A tryptophan in a long loop is the most distinctive residue of this site, which it shares with phenylalanines, methionines and a scattering of charged side chains. The target is an SDR family NAD(P)-dependent oxidoreductase from Sphingomonadales, possibly one domain of the full protein. The binder is an 86-residue minibinder that meets it with its second and third helices and a C-terminal tail.

Target sequence: MTKTIAITGGGEGLGRVLARRFAADGDRVILLGRTFAKVEAVAEELGEPHFAVQCDVTDPDSVRSAFKTIGEKCDRLDVLVNNAASYEPFELSDVTDSQLAATINTNLAGPILCAREALPLLQGGGHVVNVSSESVRLKFAMQWLYTATKAALEVCSEMWTRELEPQGVRSTVVQCGQMFDESKTGSTWPMEVAIKFMEENMKVGIDVRNRPLSHFKSVAEVFRAVIDTPPDVHLGIVTISGNRPSDGQTKGNS

Starting binder: MTIEELVEKLKELATETIEAVDDGDKELALELFDEFKDIYAELIDKLPDLSYEDPVLSFDYSEEMKDLWFASSDKLGIVSFPFSIF

Structure prediction before any mutation:
Amino acid sequence: MTKTIAITGGGEGLGRVLARRFAADGDRVILLGRTFAKVEAVAEELGEPHFAVQCDVTDPDSVRSAFKTIGEKCDRLDVLVNNAASYEPFELSDVTDSQLAATINTNLAGPILCAREALPLLQGGGHVVNVSSESVRLKFAMQWLYTATKAALEVCSEMWTRELEPQGVRSTVVQCGQMFDESKTGSTWPMEVAIKFMEENMKVGIDVRNRPLSHFKSVAEVFRAVIDTPPDVHLGIVTISGNRPSDGQTKGNS
Amino acid sequence: MTIEELVEKLKELATETIEAVDDGDKELALELFDEFKDIYAELIDKLPDLSYEDPVLSFDYSEEMKDLWFASSDKLGIVSFPFSIF
Repeated sequence: MTKTIAITGGGEGLGRVLARRFAADGDRVILLGRTFAKVEAVAEELGEPHFAVQCDVTDPDSVRSAFKTIGEKCDRLDVLVNNAASYEPFELSDVTDSQLAATINTNLAGPILCAREALPLLQGGGHVVNVSSESVRLKFAMQWLYTATKAALEVCSEMWTRELEPQGVRSTVVQCGQMFDESKTGSTWPMEVAIKFMEENMKVGIDVRNRPLSHFKSVAEVFRAVIDTPPDVHLGIVTISGNRPSDGQTKGNS
Repeated sequence: MTIEELVEKLKELATETIEAVDDGDKELALELFDEFKDIYAELIDKLPDLSYEDPVLSFDYSEEMKDLWFASSDKLGIVSFPFSIF
């Protein structure tokens, strides 16, 4: 059951927790990230046979080079996790050309480029896992572009499923919800943007601070189940959201 | 540190952060909140293991500590999230 798994955005957040989980399960993990020092630190923590590859998913030459390096070190890739994303919120009147390009290229072009370059390594049983968001359903205020890119990625994944079936390659969407973040840094958005984000979401009935949350480690168990799905089963979209356990769930033995 | 020790430490740090703001020592308050965030990260990492034995207690701890996070950050006049927003 040892798998070779490539994870984009593997240097922090969900990607790092997935890397730790899969490594602990005995898989070989390849961490891709724009900032090599971040993914290198995770690979060093995990030890051999895990390794880091510098990869800016917005740069087609960087993606080609990264998957060439992977192909030189590995005979095949069993799983590609398209996890790298840009989440920055903005209003239409304020979006810069740079923010527009960064969001589209990171969240949509990037997963497409990575899937294309990984495809020769994925032949005969490979699996593309595309990280999406509950925002596709909930449509968080100020995240209209992020949401649009994730919805587009879901359509790509659905259409890839049919196109790639003759090659024995599956494609799955995992829609994630809000998760407790183990990062010390917290939010990276300017304070005035974060305040506006909370205010505008409240206007549409979303209380960002009081939604039920999941833990990254708990979500990692769902990803484990997705990548271990038997070859005769296809998972199109898996939807994850936070849950509030009740006293009825704590009765009985531990 | 045990989960219980982490929870008690977080309550202490939140109280000290709020007191430092009230005393006009915002630099100390920011240092204390930075330490709060370190301890919070350690707790959040451990809570999934507790959830197998007592999922309600594990959830209650995470929610209480989230409330302390927001009480502290609100007092500091900053916006800080203990979670990823997708």

All structures and outcomes here are computed, and none comes from an experiment. Swaps are always in the binder, and residues numbered above 86 belong to the target. Each mutant is built on and compared with the current lead, initially the starting binder.

What does K37Q+P48G+F86A do?

Prediction: It strengthens binding and becomes the current lead. At the tail's tip, A86 gives up the ring's packing on target Y87, C176 and M179 but keeps the backbone hydrogen bond to S133. In helix 2, Q37 settles against K184, perhaps because a like charge is gone. G48 loosens contact with H215 and K217, while binder D49 gains a salt bridge to K217. The credit cannot be divided among the swaps.

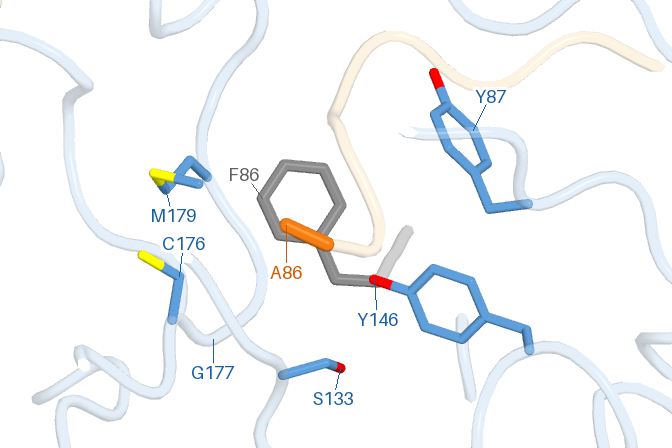
F86A near target Y87, S133, C176 and M179, with the old side chain gray, the new one orange and target residues blue. Dashes in these pictures mark polar contacts in a single prediction; the text goes by what most predictions agree on, which may be fewer bonds.

How does D38T+P55E+S80P fare?

Prediction: A large loss. T38 in helix 2 replaces a salt bridge to target K184 with a hydrogen bond, probably a poorer match for that charge. E55 in helix 3 hardly reaches P245, where proline rested, and P80 loses the tail serine's faint contact with T185 and S187.

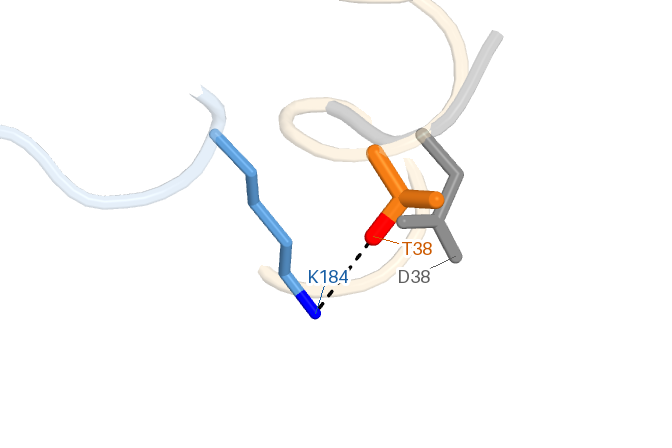
D38T beside target K184.

What about S62I+F70Y+F81Y+F83W?

Prediction: Binding weakens sharply. In helix 3, I62 cannot make the serine's hydrogen bond to target H215, while Y70 stays on R209. In the tail, Y81 adds a hydrogen bond to the A194 backbone, and W83 trades R209 for Q178. The lost H215 and R209 contacts are both plausible causes.

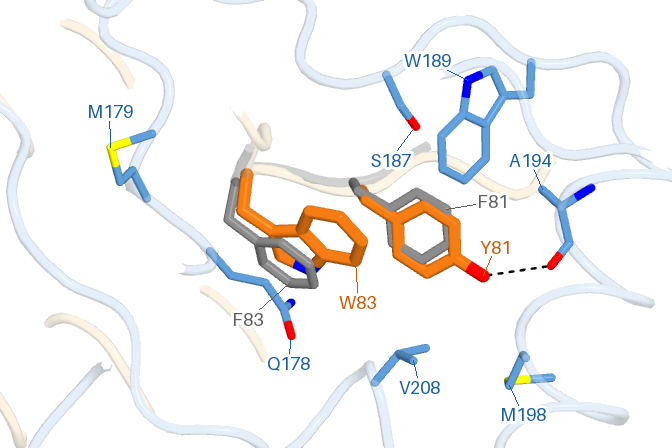
F81Y and F83W among target Q178, W189, A194 and V208.

What happens with P55I alone?

Prediction: It weakens binding. Isoleucine still lies against target P245, but hydrogen bonds elsewhere disappear, from binder S51 to S218 and from A86 to S133. Proline's rigid ring may help position this part of the binder.

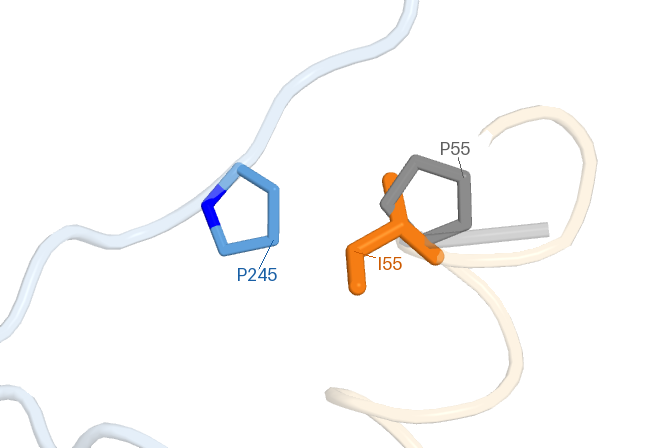
P55I next to target P245.

Where does G48P+F83E+A86F leave the binder?

Prediction: At a loss. The restored P48 again leans on target H215 and K217, and F86 on M179, but D49 loses its salt bridge. E83 hydrogen-bonds to Q178 and leaves V208 and R209, suggesting that a charged group suits this largely nonpolar patch poorly.

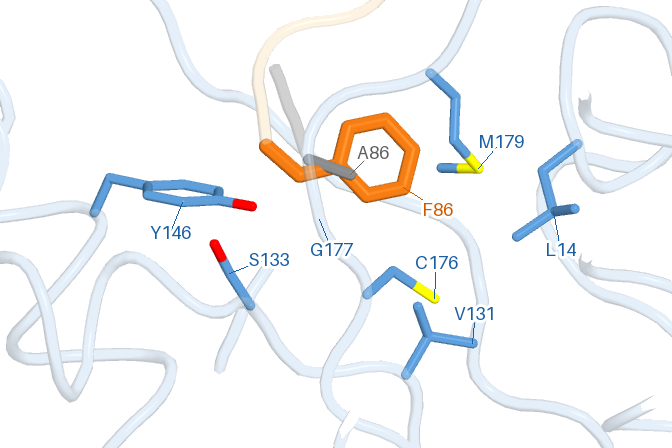
A86F near target S133, Y146, C176 and M179.

What comes of Q37L+P55T+D60N+F83L?

Prediction: Much weaker binding. L37 and T55 keep their predecessors' contacts with target K184 and P245, and position 60 remains off the interface. L83 holds only L213, apparently lacking the reach for V208 and R209. Removing the proline may also contribute.

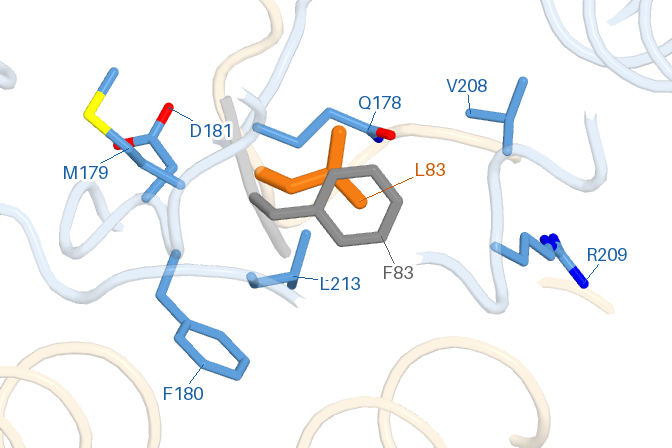
F83L with target V208, R209 and L213.

How does D34Y+E63P+I85L+A86I compare?

Prediction: The loss is large. Y34 and P63 remove salt bridges to target K184 and R244, and D38 loses its own bridge to K184. Proline may also disturb helix 3. In the tail, L85 slips away from F140, while I86 keeps the backbone bond to S133.

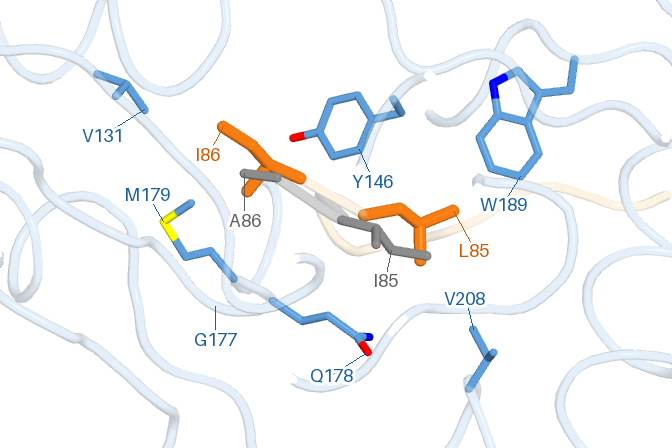
I85L and A86I near target Y146, Q178, M179 and W189.

What is the effect of Q37A+L47A+F81Y?

Prediction: Binding stays about the same, and the current lead stands. Y81 reaches target F197, V208 and R209 and hydrogen-bonds to the A194 backbone, but leaves M198. A37 retreats from K184, and position 47 only grazes H215 either way. Tyrosine seems tolerable at 81, though gains and losses could be cancelling.

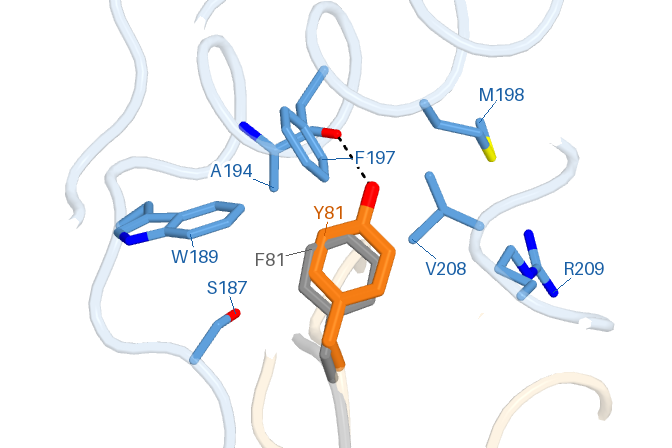
F81Y among target W189, A194, F197 and R209.

What does I44H+D45Y+F59W bring?

Prediction: A loss. In helix 2, H44 keeps target F180 but leaves E182 and H215, and Y45 exchanges a salt bridge with K217 for packing. W59 in helix 3 touches R244 and P245 just as phenylalanine does, so its extra bulk finds no new partner.

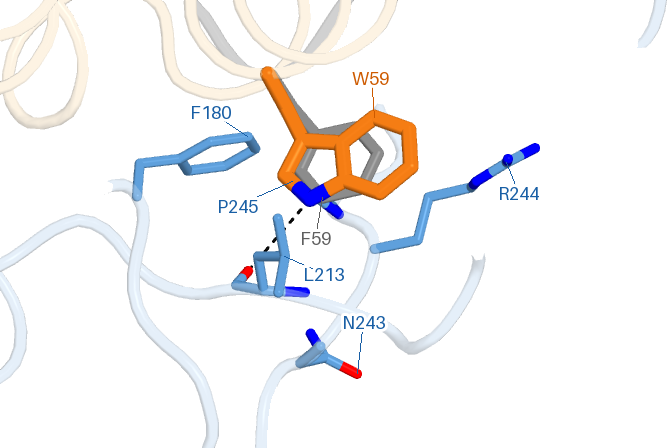
F59W beside target R244 and P245.

And D38N+I44V+I85L?

Prediction: This mutant weakens binding. Uncharged N38 lets go of target K184, the shorter V44 no longer reaches F180 or H215, and L85 loses F140. Each swap is chemically mild, yet each sheds contact, so any could be responsible.

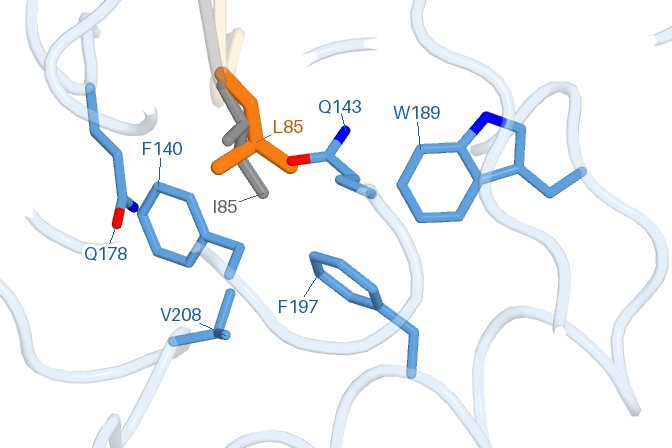
I85L near target F140, Q178, W189 and F197.

What follows from D74Y+P82T+A86L?

Prediction: Binding falls steeply. The mutant cannot be placed reliably on the target, so its contacts offer no explanation. In the current lead, D74 in helix 3 forms a salt bridge with R209, and P82 and A86 make backbone hydrogen bonds to D181 and S133. Losing that charge or the proline's stiffness could matter.

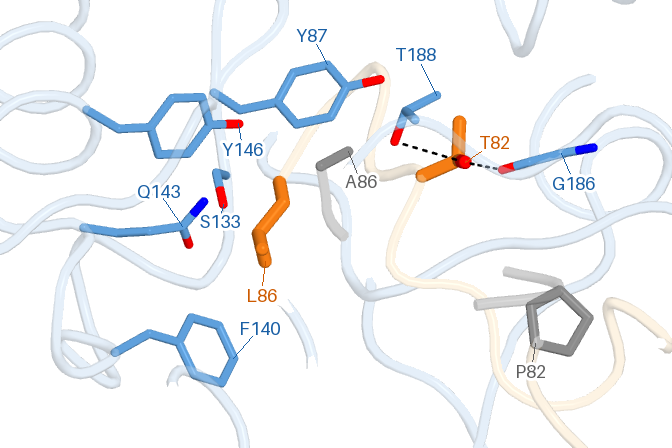
A86L and P82T with target Y87, S133, Y146 and G186.

How does S51K perform on its own?

Prediction: It causes a large loss. Serine in helix 2 hydrogen-bonds to target S218, whereas lysine merely rests against it. Binder I44 also loses E182, and D49 its packing on K217. A long, positive side chain near K217 probably unsettles a spot suited to a small hydroxyl.

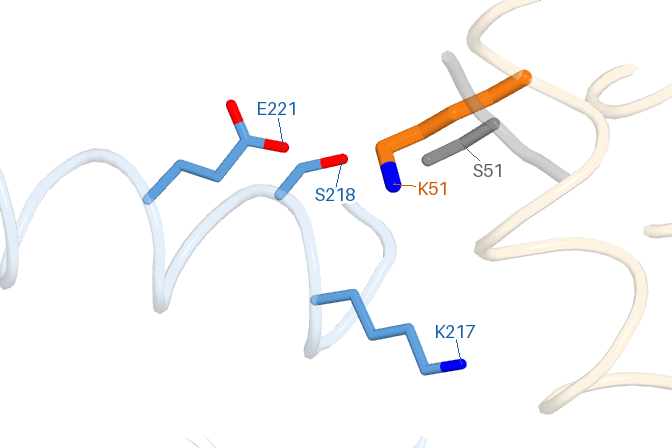
S51K near target K217, S218 and E221.

What changes with G48S+S84L+I85F?

Prediction: There is no clear gain or loss, so the swaps are not kept. L84 preserves the backbone bond to target M179 and adds packing on D181 and G186. F85 stays on W189 and F197, trading F140 for V208. S48 touches H215, but I44 loses that contact, so the changes may offset one another.

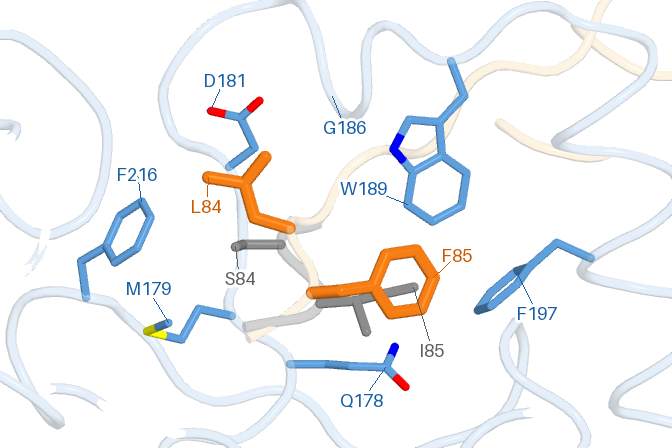
I85F and S84L among target M179, D181, W189 and F197.

What does A86L do by itself?

Prediction: Binding is essentially unchanged, and alanine stays. Leucine keeps the backbone bond to target S133 and adds packing on C176 and M179, while binder F81 loses a backbone bond to S187. Bulk here brings no net benefit. The result also points to D74Y or P82T as the likelier cause of the earlier steep drop.

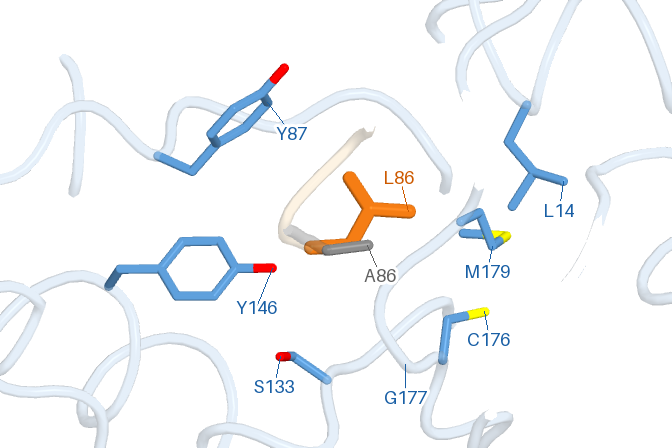
A86L near target S133, C176 and M179.

What does F59Y do by itself?

Prediction: A gain, making this the current lead. The ring in helix 3 stays on target R244 and P245, adds F180 and L213, and hydrogen-bonds to the L213 backbone. The new hydroxyl likely anchors the ring by pairing with an available backbone group.

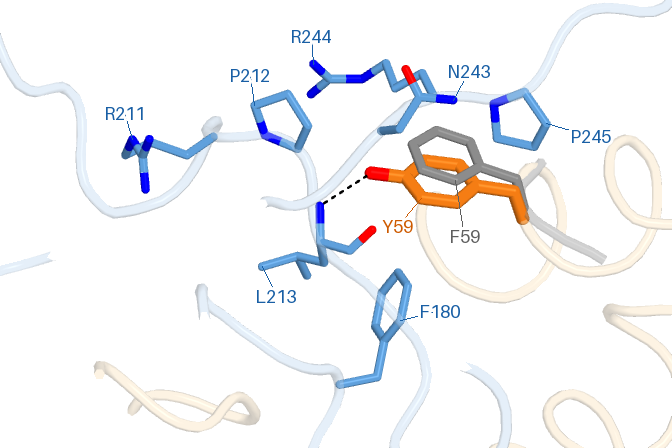
F59Y with target F180, L213, R244 and P245.

What is the outcome of I18M+Y52K+D67N+F83M?

Prediction: Binding strengthens, and the mutant becomes the current lead. K52 in helix 2 forms a salt bridge with target E221, where the previous lead's tyrosine has no steady contact. Flexible M83 leaves V208 but holds R209 and L213. M18 in helix 1 is away from the target, and N67 only brushes N210. The new charge pair is a plausible cause, though no swap is isolated.

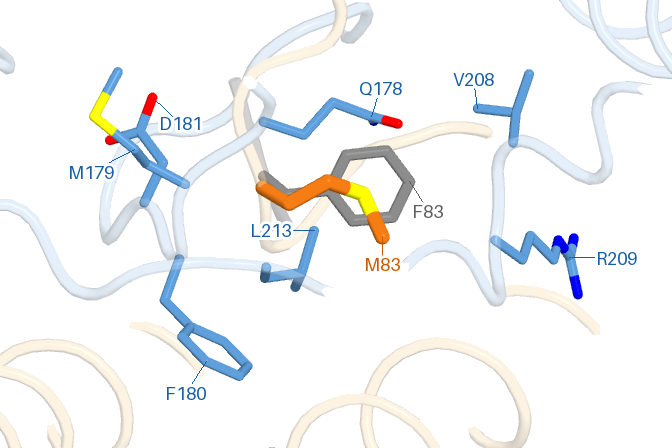
F83M beside target V208, R209 and L213.

That mutant is the best design overall, predicted to bind far more strongly than the start. It carries K37Q+P48G+F86A, F59Y and I18M+Y52K+D67N+F83M, and its modelled interface is confident.

Final binder: MTIEELVEKLKELATETMEAVDDGDKELALELFDEFQDIYAELIDKLGDLSKEDPVLSYDYSEEMKNLWFASSDKLGIVSFPMSIA

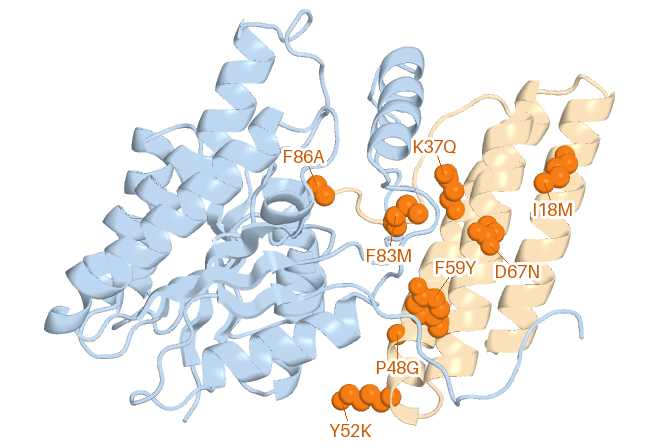
The final complex, with the target pale blue, the binder pale orange and side chains that differ from the start as orange spheres.

What, then, does this target want from a binder?

The predictions favor complementary charges along the helices: D34 for target K184, D45 and D49 for K217, K52 for E221, E63 for R244 and D74 for R209. Single swaps give the firmest evidence, favoring tyrosine over phenylalanine at 59, serine over lysine at 51 and proline over isoleucine at 55. Binder I44 and S62 hold F180 and H215, through nonpolar packing and a small hydroxyl.

In the tail, the predictions favor an aromatic ring at 81 and a sizeable nonpolar side chain at 85, both against target W189, with P82 and S84 making backbone bonds to D181 and M179. Position 83 does best with methionine or phenylalanine, which reach both R209 and L213. Alanine is enough at 86.

The predictions argue against removing the helices' acidic partners, changing I44, placing proline at 63, or using tryptophan, glutamate or leucine at 83. These cautions are less certain, since each comes from mutants with several swaps.